A minibinder against a nucleoid-associated protein

The surface covered by this binder was a helical stretch near the target's N-terminus, with aromatic and aliphatic side chains along one part, polar ones farther on, and lysines on neighboring strands. The target was a nucleoid-associated protein from Enterobacteriaceae, possibly just one domain of it, and the binder was a 64-residue design with two helices joined by a loop.

The target sequence was: MTQNSVAGYFKKFLGCNDILIAKQETTKLRNALLEFATERGFEPEAREEFLNKAHEKLKNLNRSGETFDTQIFANEIWPTAPELLVEKLTNDDLEFSDGFVPDGNVIRGLVSFKGKSKHWSLKFERAALHDGSVLYDSENDKLILTEIPDTLRSEILSELGEEDEQ

The starting binder was: NNYNFEDWSPDEFLRYMKEILKFMKKTIEKLEKSGIMDPEDIEELKEILKERQKMYEKSKKLLN

All the structures were computer models, and every effect on binding was predicted from them, with nothing measured. Each round mutated the best design so far, which I'll call the parent sequence, and was compared with it.

We began with binder Asn2 to His and Arg52 to Met. Asn2 had no steady contact, while Arg52, in the second helix, lay against target Phe13 and Cys16 and hydrogen-bonded to the Phe13 backbone. The pair rendered the binder stickier in the prediction and entered the parent sequence. His2 also stayed clear of the target, and Met52 kept the packing without the hydrogen bond. An uncharged, flexible chain may have suited that greasy spot, although the two mutations were never separated.

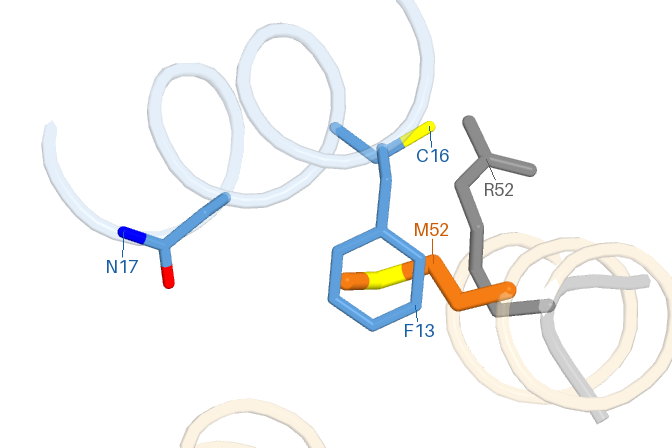
Arg52 to Met beside target Phe13, Cys16 and Asn17, with the old side chain gray, the new one orange and target residues blue. In every panel, a dashed line is a polar contact in that particular model; the description keeps to bonds found in a majority of the models.

Round two combined binder Phe5 to Leu with Met55 to Asn. Phe5, in the N-terminal loop, had touched target Ala7 and Phe10, and Met55 had lain across target Tyr9, Lys12 and Phe13. The predicted grip loosened, so the parent sequence stayed. Leu5 reached only Phe10, and Asn55 only Tyr9. Both smaller side chains covered less of the aromatic patch, and either could have been responsible.

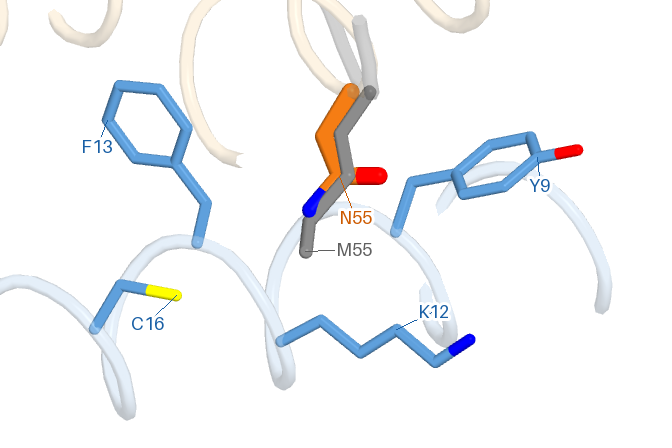
Met55 to Asn, with target Tyr9, Lys12, Phe13 and Cys16.

Round three examined binder Met37 to Asn, in the connecting loop, where methionine rested on target Lys23 and Thr27. Computed binding was greatly diminished, and the mutation was set aside. Asn37 hydrogen-bonded to target Arg30 and Asn31, but binder Thr27 left target Leu20, and binder Asp41 lost its salt bridge to target Lys23. In this parent sequence, the new bonds apparently did not repay the contacts given up.

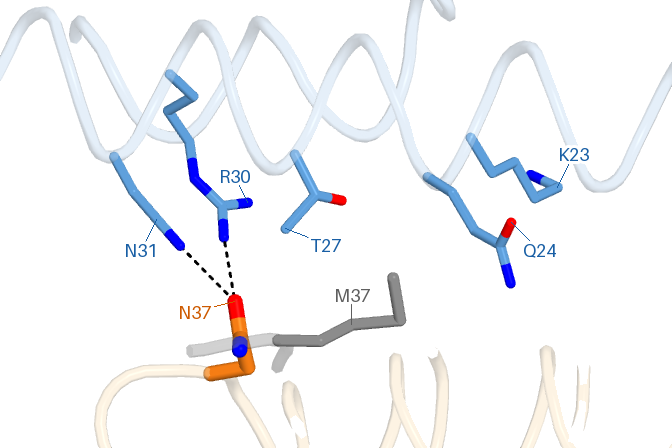
Met37 to Asn, with target Lys23, Gln24, Thr27, Arg30 and Asn31.

Next came binder Phe23 to Ile with Met52 to Leu. Phe23, in the first helix, had touched target Leu20, and Met52 had touched target Phe13 and Cys16. In the presence of both mutations, modelled binding appeared diminished, and neither was kept. Ile23 made no steady contact. Leu52 retained methionine's partners, but nearby binder Met55 came off target Phe13. The missing ring or the branched leucine might each have disturbed the fit.

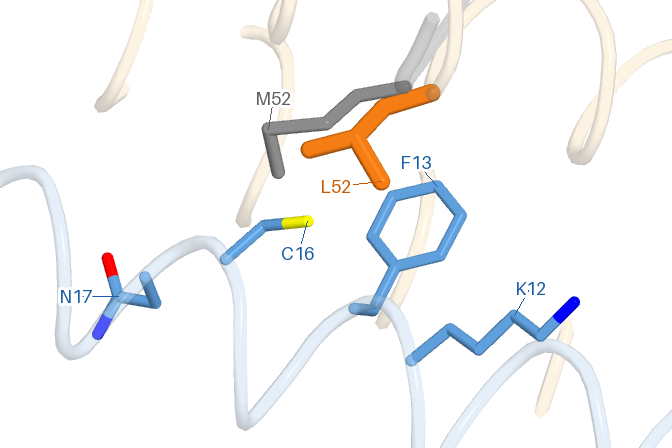
Met52 to Leu, with target Lys12, Phe13, Cys16 and Asn17.

Round five took binder Leu21 to Met, at a first-helix position facing target Phe13. The modelled complex seemed just as tightly bound, leaving the parent sequence unchanged. Methionine met the same ring, suggesting that either medium-sized hydrophobic chain could serve.

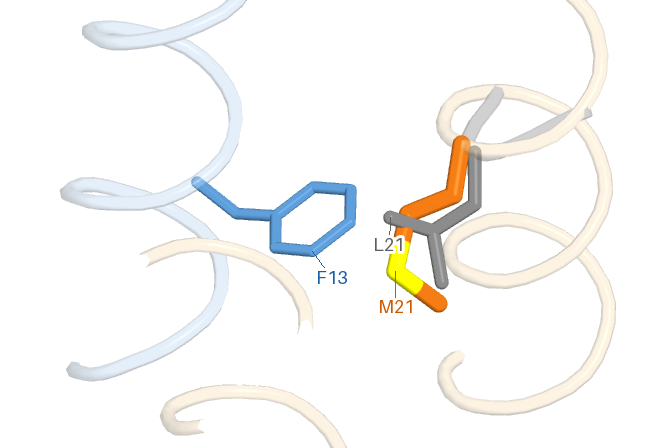
Leu21 to Met, with target Phe13.

Then we had binder Phe13 to Gln. This ring, early in the first helix, had sat against target Val6 and Phe10. The mutation rendered the binder stickier by prediction, and it joined the parent sequence. Gln13 touched only Phe10, while binder Phe5 gained target Leu14, binder Pro10 gained target Val6, and binder Met24 gained target Ile21. Some other contacts lapsed, but removing a bulky ring may have let the helix settle more comfortably.

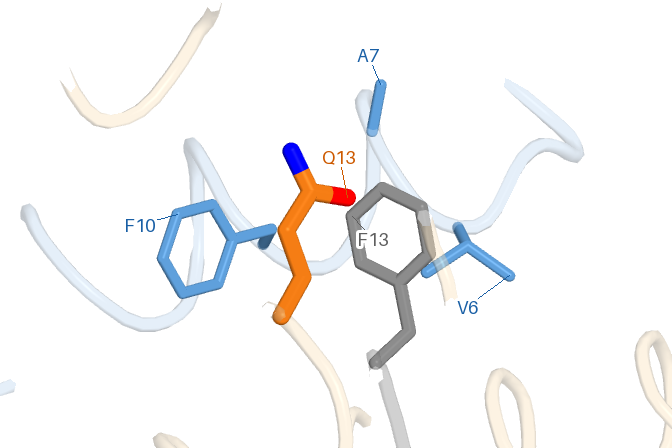
Binder Phe13 to Gln, with target Val6, Ala7 and Phe10.

Round seven paired binder Phe5 to Tyr with Glu40 to Asp. Phe5 now lay on target Phe10 and Leu14, and Glu40, early in the second helix, formed a salt bridge with target Lys114. The predicted grip neither tightened nor loosened, and the parent sequence stood. Tyr5 kept the same neighbors, and Asp40 paired with target Lys116 instead. Preserving both a ring and a negative charge probably made these easy exchanges.

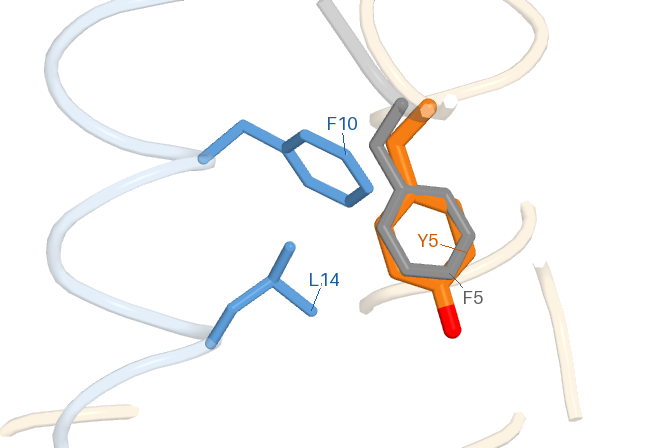
Phe5 to Tyr, with target Phe10 and Leu14.

Round eight examined binder Ser59 to Leu, late in the second helix, where serine touched target Val6. Predicted binding was diminished, and serine stayed. Leucine still met Val6, but binder Met55 lost target Cys16, and binder Asp41 came near target Asp103, a like charge, while regaining target Lys23. I would infer that the larger side chain nudged the helix out of place.

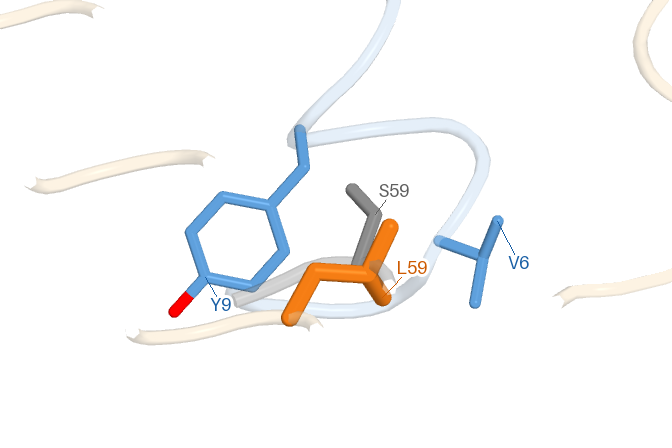
Ser59 to Leu, with target Val6 and Tyr9.

Round nine changed binder Gln13 to Leu, where glutamine touched target Phe10. In the presence of leucine, computed binding appeared unaffected, so glutamine remained. Leu13 reached target Val6 and Ala7 as well as Phe10, while binder Trp8 lost Phe10. Since leucine did as well as glutamine, the earlier gain probably owed more to shedding the ring than to adding polarity.

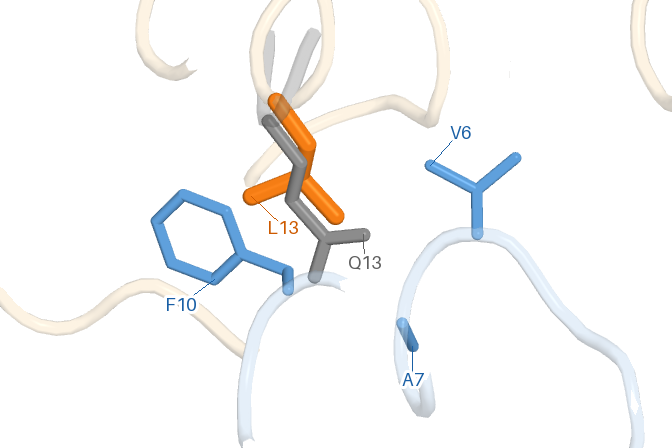
Gln13 to Leu, with target Val6, Ala7 and Phe10.

We moved to binder Leu31 to His, late in the first helix, where leucine leaned on target Gln24. The complex seemed just as tightly bound in the model, and leucine was retained. Histidine kept that contact and added a hydrogen bond to Gln24. Such a bond may earn little when both partners could otherwise bond to water.

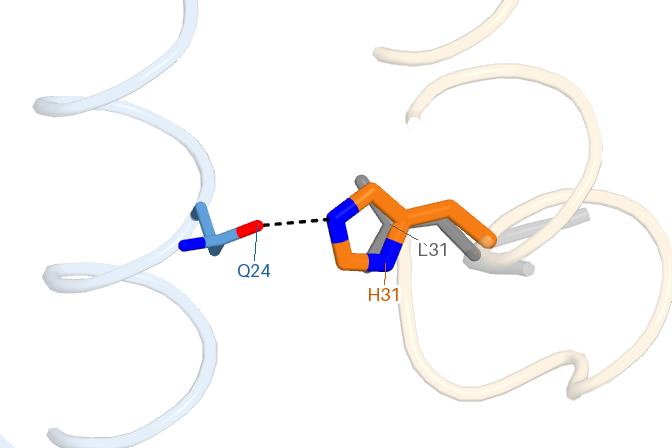
Leu31 to His, with target Gln24.

Round eleven combined binder Met24 to Asn with Met37 to Asn. Met24, midway along the first helix, had covered target Leu20 and Ile21, and Met37 had touched target Thr27. Together they rendered the binder stickier in the prediction, and both passed into the parent sequence. Asn24 hydrogen-bonded to target Asn17 while staying against Leu20, and Asn37 again bonded to target Arg30 and Asn31. Binder Asp41 took over the salt bridge to target Lys114 from binder Glu40.

Remember that Met37 to Asn had fared badly alone, in an earlier parent sequence. Perhaps Asn24, or the Gln13 acquired since, favored a position in which those loop bonds paid off. Asn24 was never tried alone, so we cannot divide the credit.

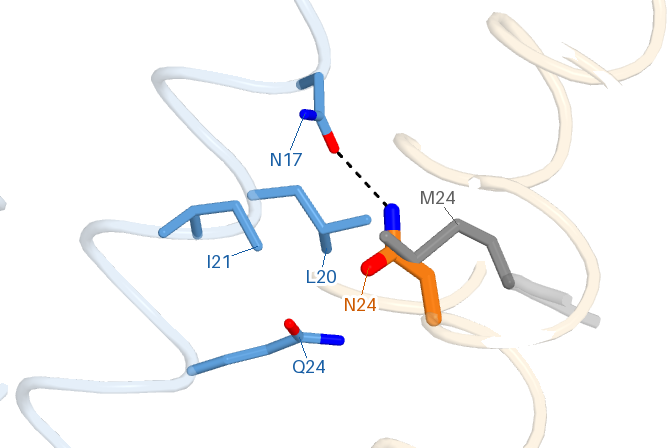
Met24 to Asn, with target Asn17, Leu20, Ile21 and Gln24.

Next were binder Phe23 to Tyr and Asp41 to Leu. Phe23 by now had no steady contact, and Asp41, in the second helix, held that salt bridge. The predicted grip neither tightened nor loosened, and neither mutation was adopted. Tyr23 only grazed target Ile21, Glu25, Lys28 and Glu95, while Leu41 settled against target Thr27. The new packing may have offset the lost bridge, or the bridge may have contributed little.

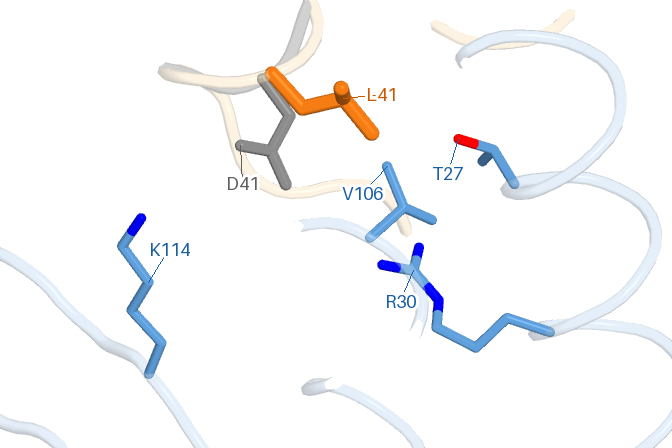
Asp41 to Leu, with target Thr27, Arg30, Val106 and Lys114.

Round thirteen examined binder Leu31 to Val, again where leucine met target Gln24. Modelled binding was diminished, so leucine stayed. Valine made no steady contact, binder Ile36 left target Asn31, and binder Asn37 lost its bond to target Arg30. Leucine and histidine had both reached Gln24, so valine was probably too short, and its branching near the backbone also suits helices less well.

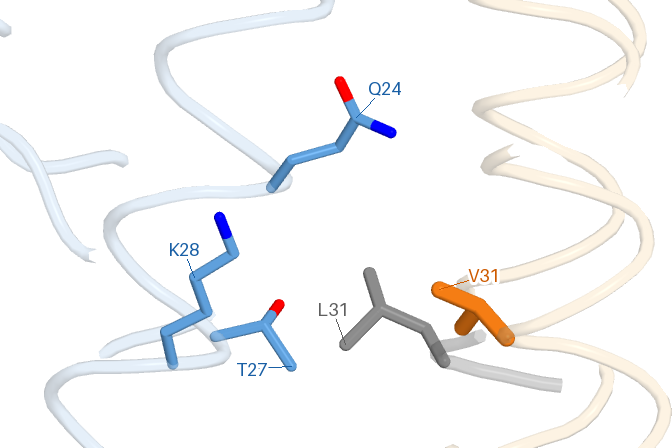
Leu31 to Val, with target Gln24, Thr27 and Lys28.

Then came binder Ser59 to Ala, at the position facing target Val6. In the presence of alanine, predicted binding appeared unaffected, and serine was kept. Ala59 touched target Val6 and Tyr9, while binder Leu63 came away from Val6. Taken with the leucine result, this suggested that small size mattered more than the hydroxyl.

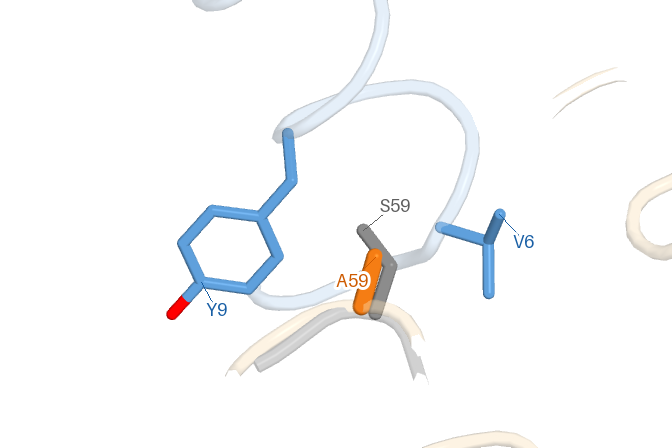
Ser59 to Ala, with target Val6 and Tyr9.

Round fifteen paired binder Asp41 to Ser with Met52 to Glu. Asp41 had bridged to target Lys114, and Met52 had lain on target Phe13, Cys16 and Asn17. The computed complex seemed just as tightly bound, and the parent sequence held. Ser41 made no steady contact, hinting that the bridge was dispensable. Glu52 still lay against Phe13 and Asn17 and hydrogen-bonded to the Asn17 backbone. So position 52 apparently did not need to be strictly hydrophobic, and a flexible, medium-length chain may have been enough.

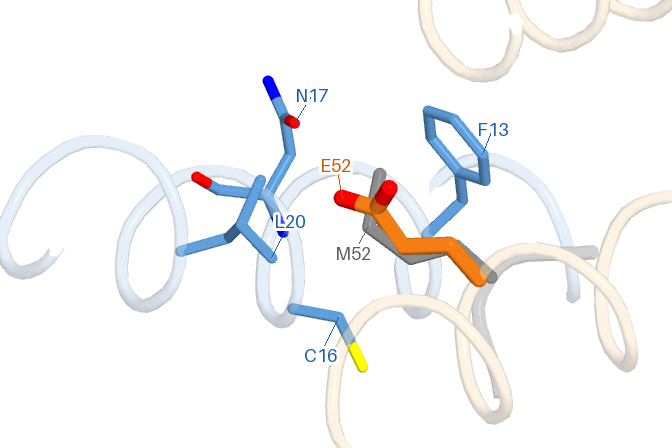
Met52 to Glu, with target Phe13, Cys16, Asn17 and Leu20.

Round sixteen brought binder Leu21 to Ala and Asn24 to Phe. Leu21 had rested on target Phe13, while Asn24 bonded to target Asn17 and touched target Leu20. The pair rendered the binder less sticky by prediction and was dropped. Ala21 scarcely reached Phe13, and Phe24 lay on target Cys16 and Leu20 without the hydrogen bond. Binder Asn37 also lost its bonds to target Arg30 and Asn31. That would fit a link between positions 24 and 37, although the shortened side chain at 21 could also explain the loss.

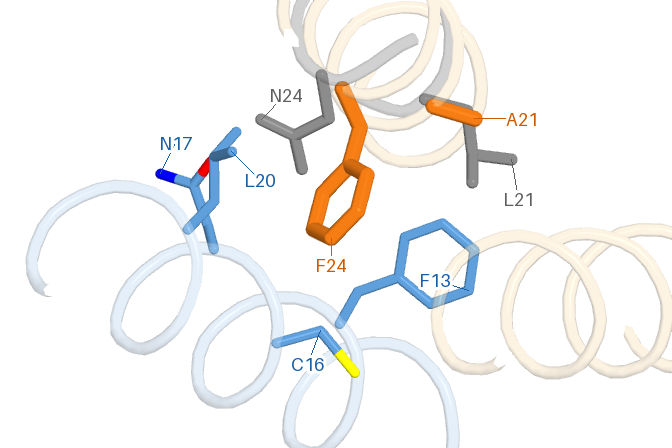
Asn24 to Phe and Leu21 to Ala, with the old binder laid onto the new pose beside target Phe13, Cys16, Asn17 and Leu20.

The best design overall was the one from round eleven, carrying Asn2 to His, Phe13 to Gln, Met24 to Asn, Met37 to Asn and Arg52 to Met. Its predicted binding was far better than that of the starting binder, and its interface was modelled with confidence.

Its sequence was: NHYNFEDWSPDEQLRYMKEILKFNKKTIEKLEKSGINDPEDIEELKEILKEMQKMYEKSKKLLN

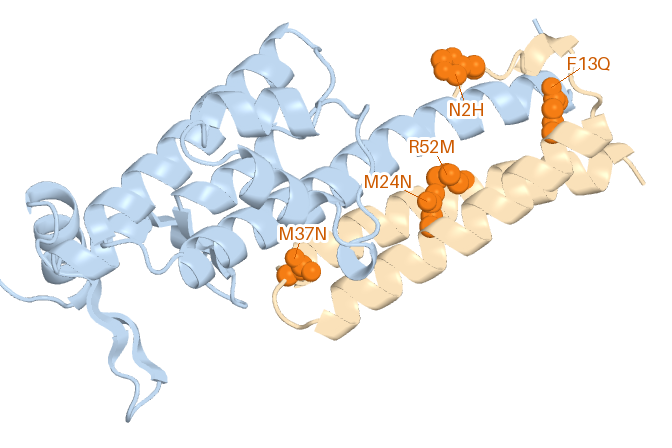
The whole final complex, with the target pale blue, the binder pale orange and side chains that differ from the start as orange spheres.

So what did this target want? The predictions favored hydrophobic cover over its Tyr9, Phe10, Phe13 and Leu14, supplied by a ring at binder position 5, leucine or methionine at 21, and methionine at 55, alongside binder Trp8, Tyr16, Met17 and Ile20. They favored glutamine or leucine over phenylalanine at binder position 13, methionine or possibly glutamate at 52, and serine or alanine at 59.

Toward the polar end, they favored asparagines together at binder positions 24 and 37, bonding to target Asn17, Arg30 and Asn31, and a side chain at 31 long enough to reach target Gln24. Acidic binder residues at 38, 40, 41 and 44 faced the target's lysines, though Asp41 seemed replaceable. The things to avoid, by these predictions, were bulk at binder position 59, a short branched residue at 31, Asn37 without its supporting mutations, and paired changes that thinned the cover over the target's aromatic rings.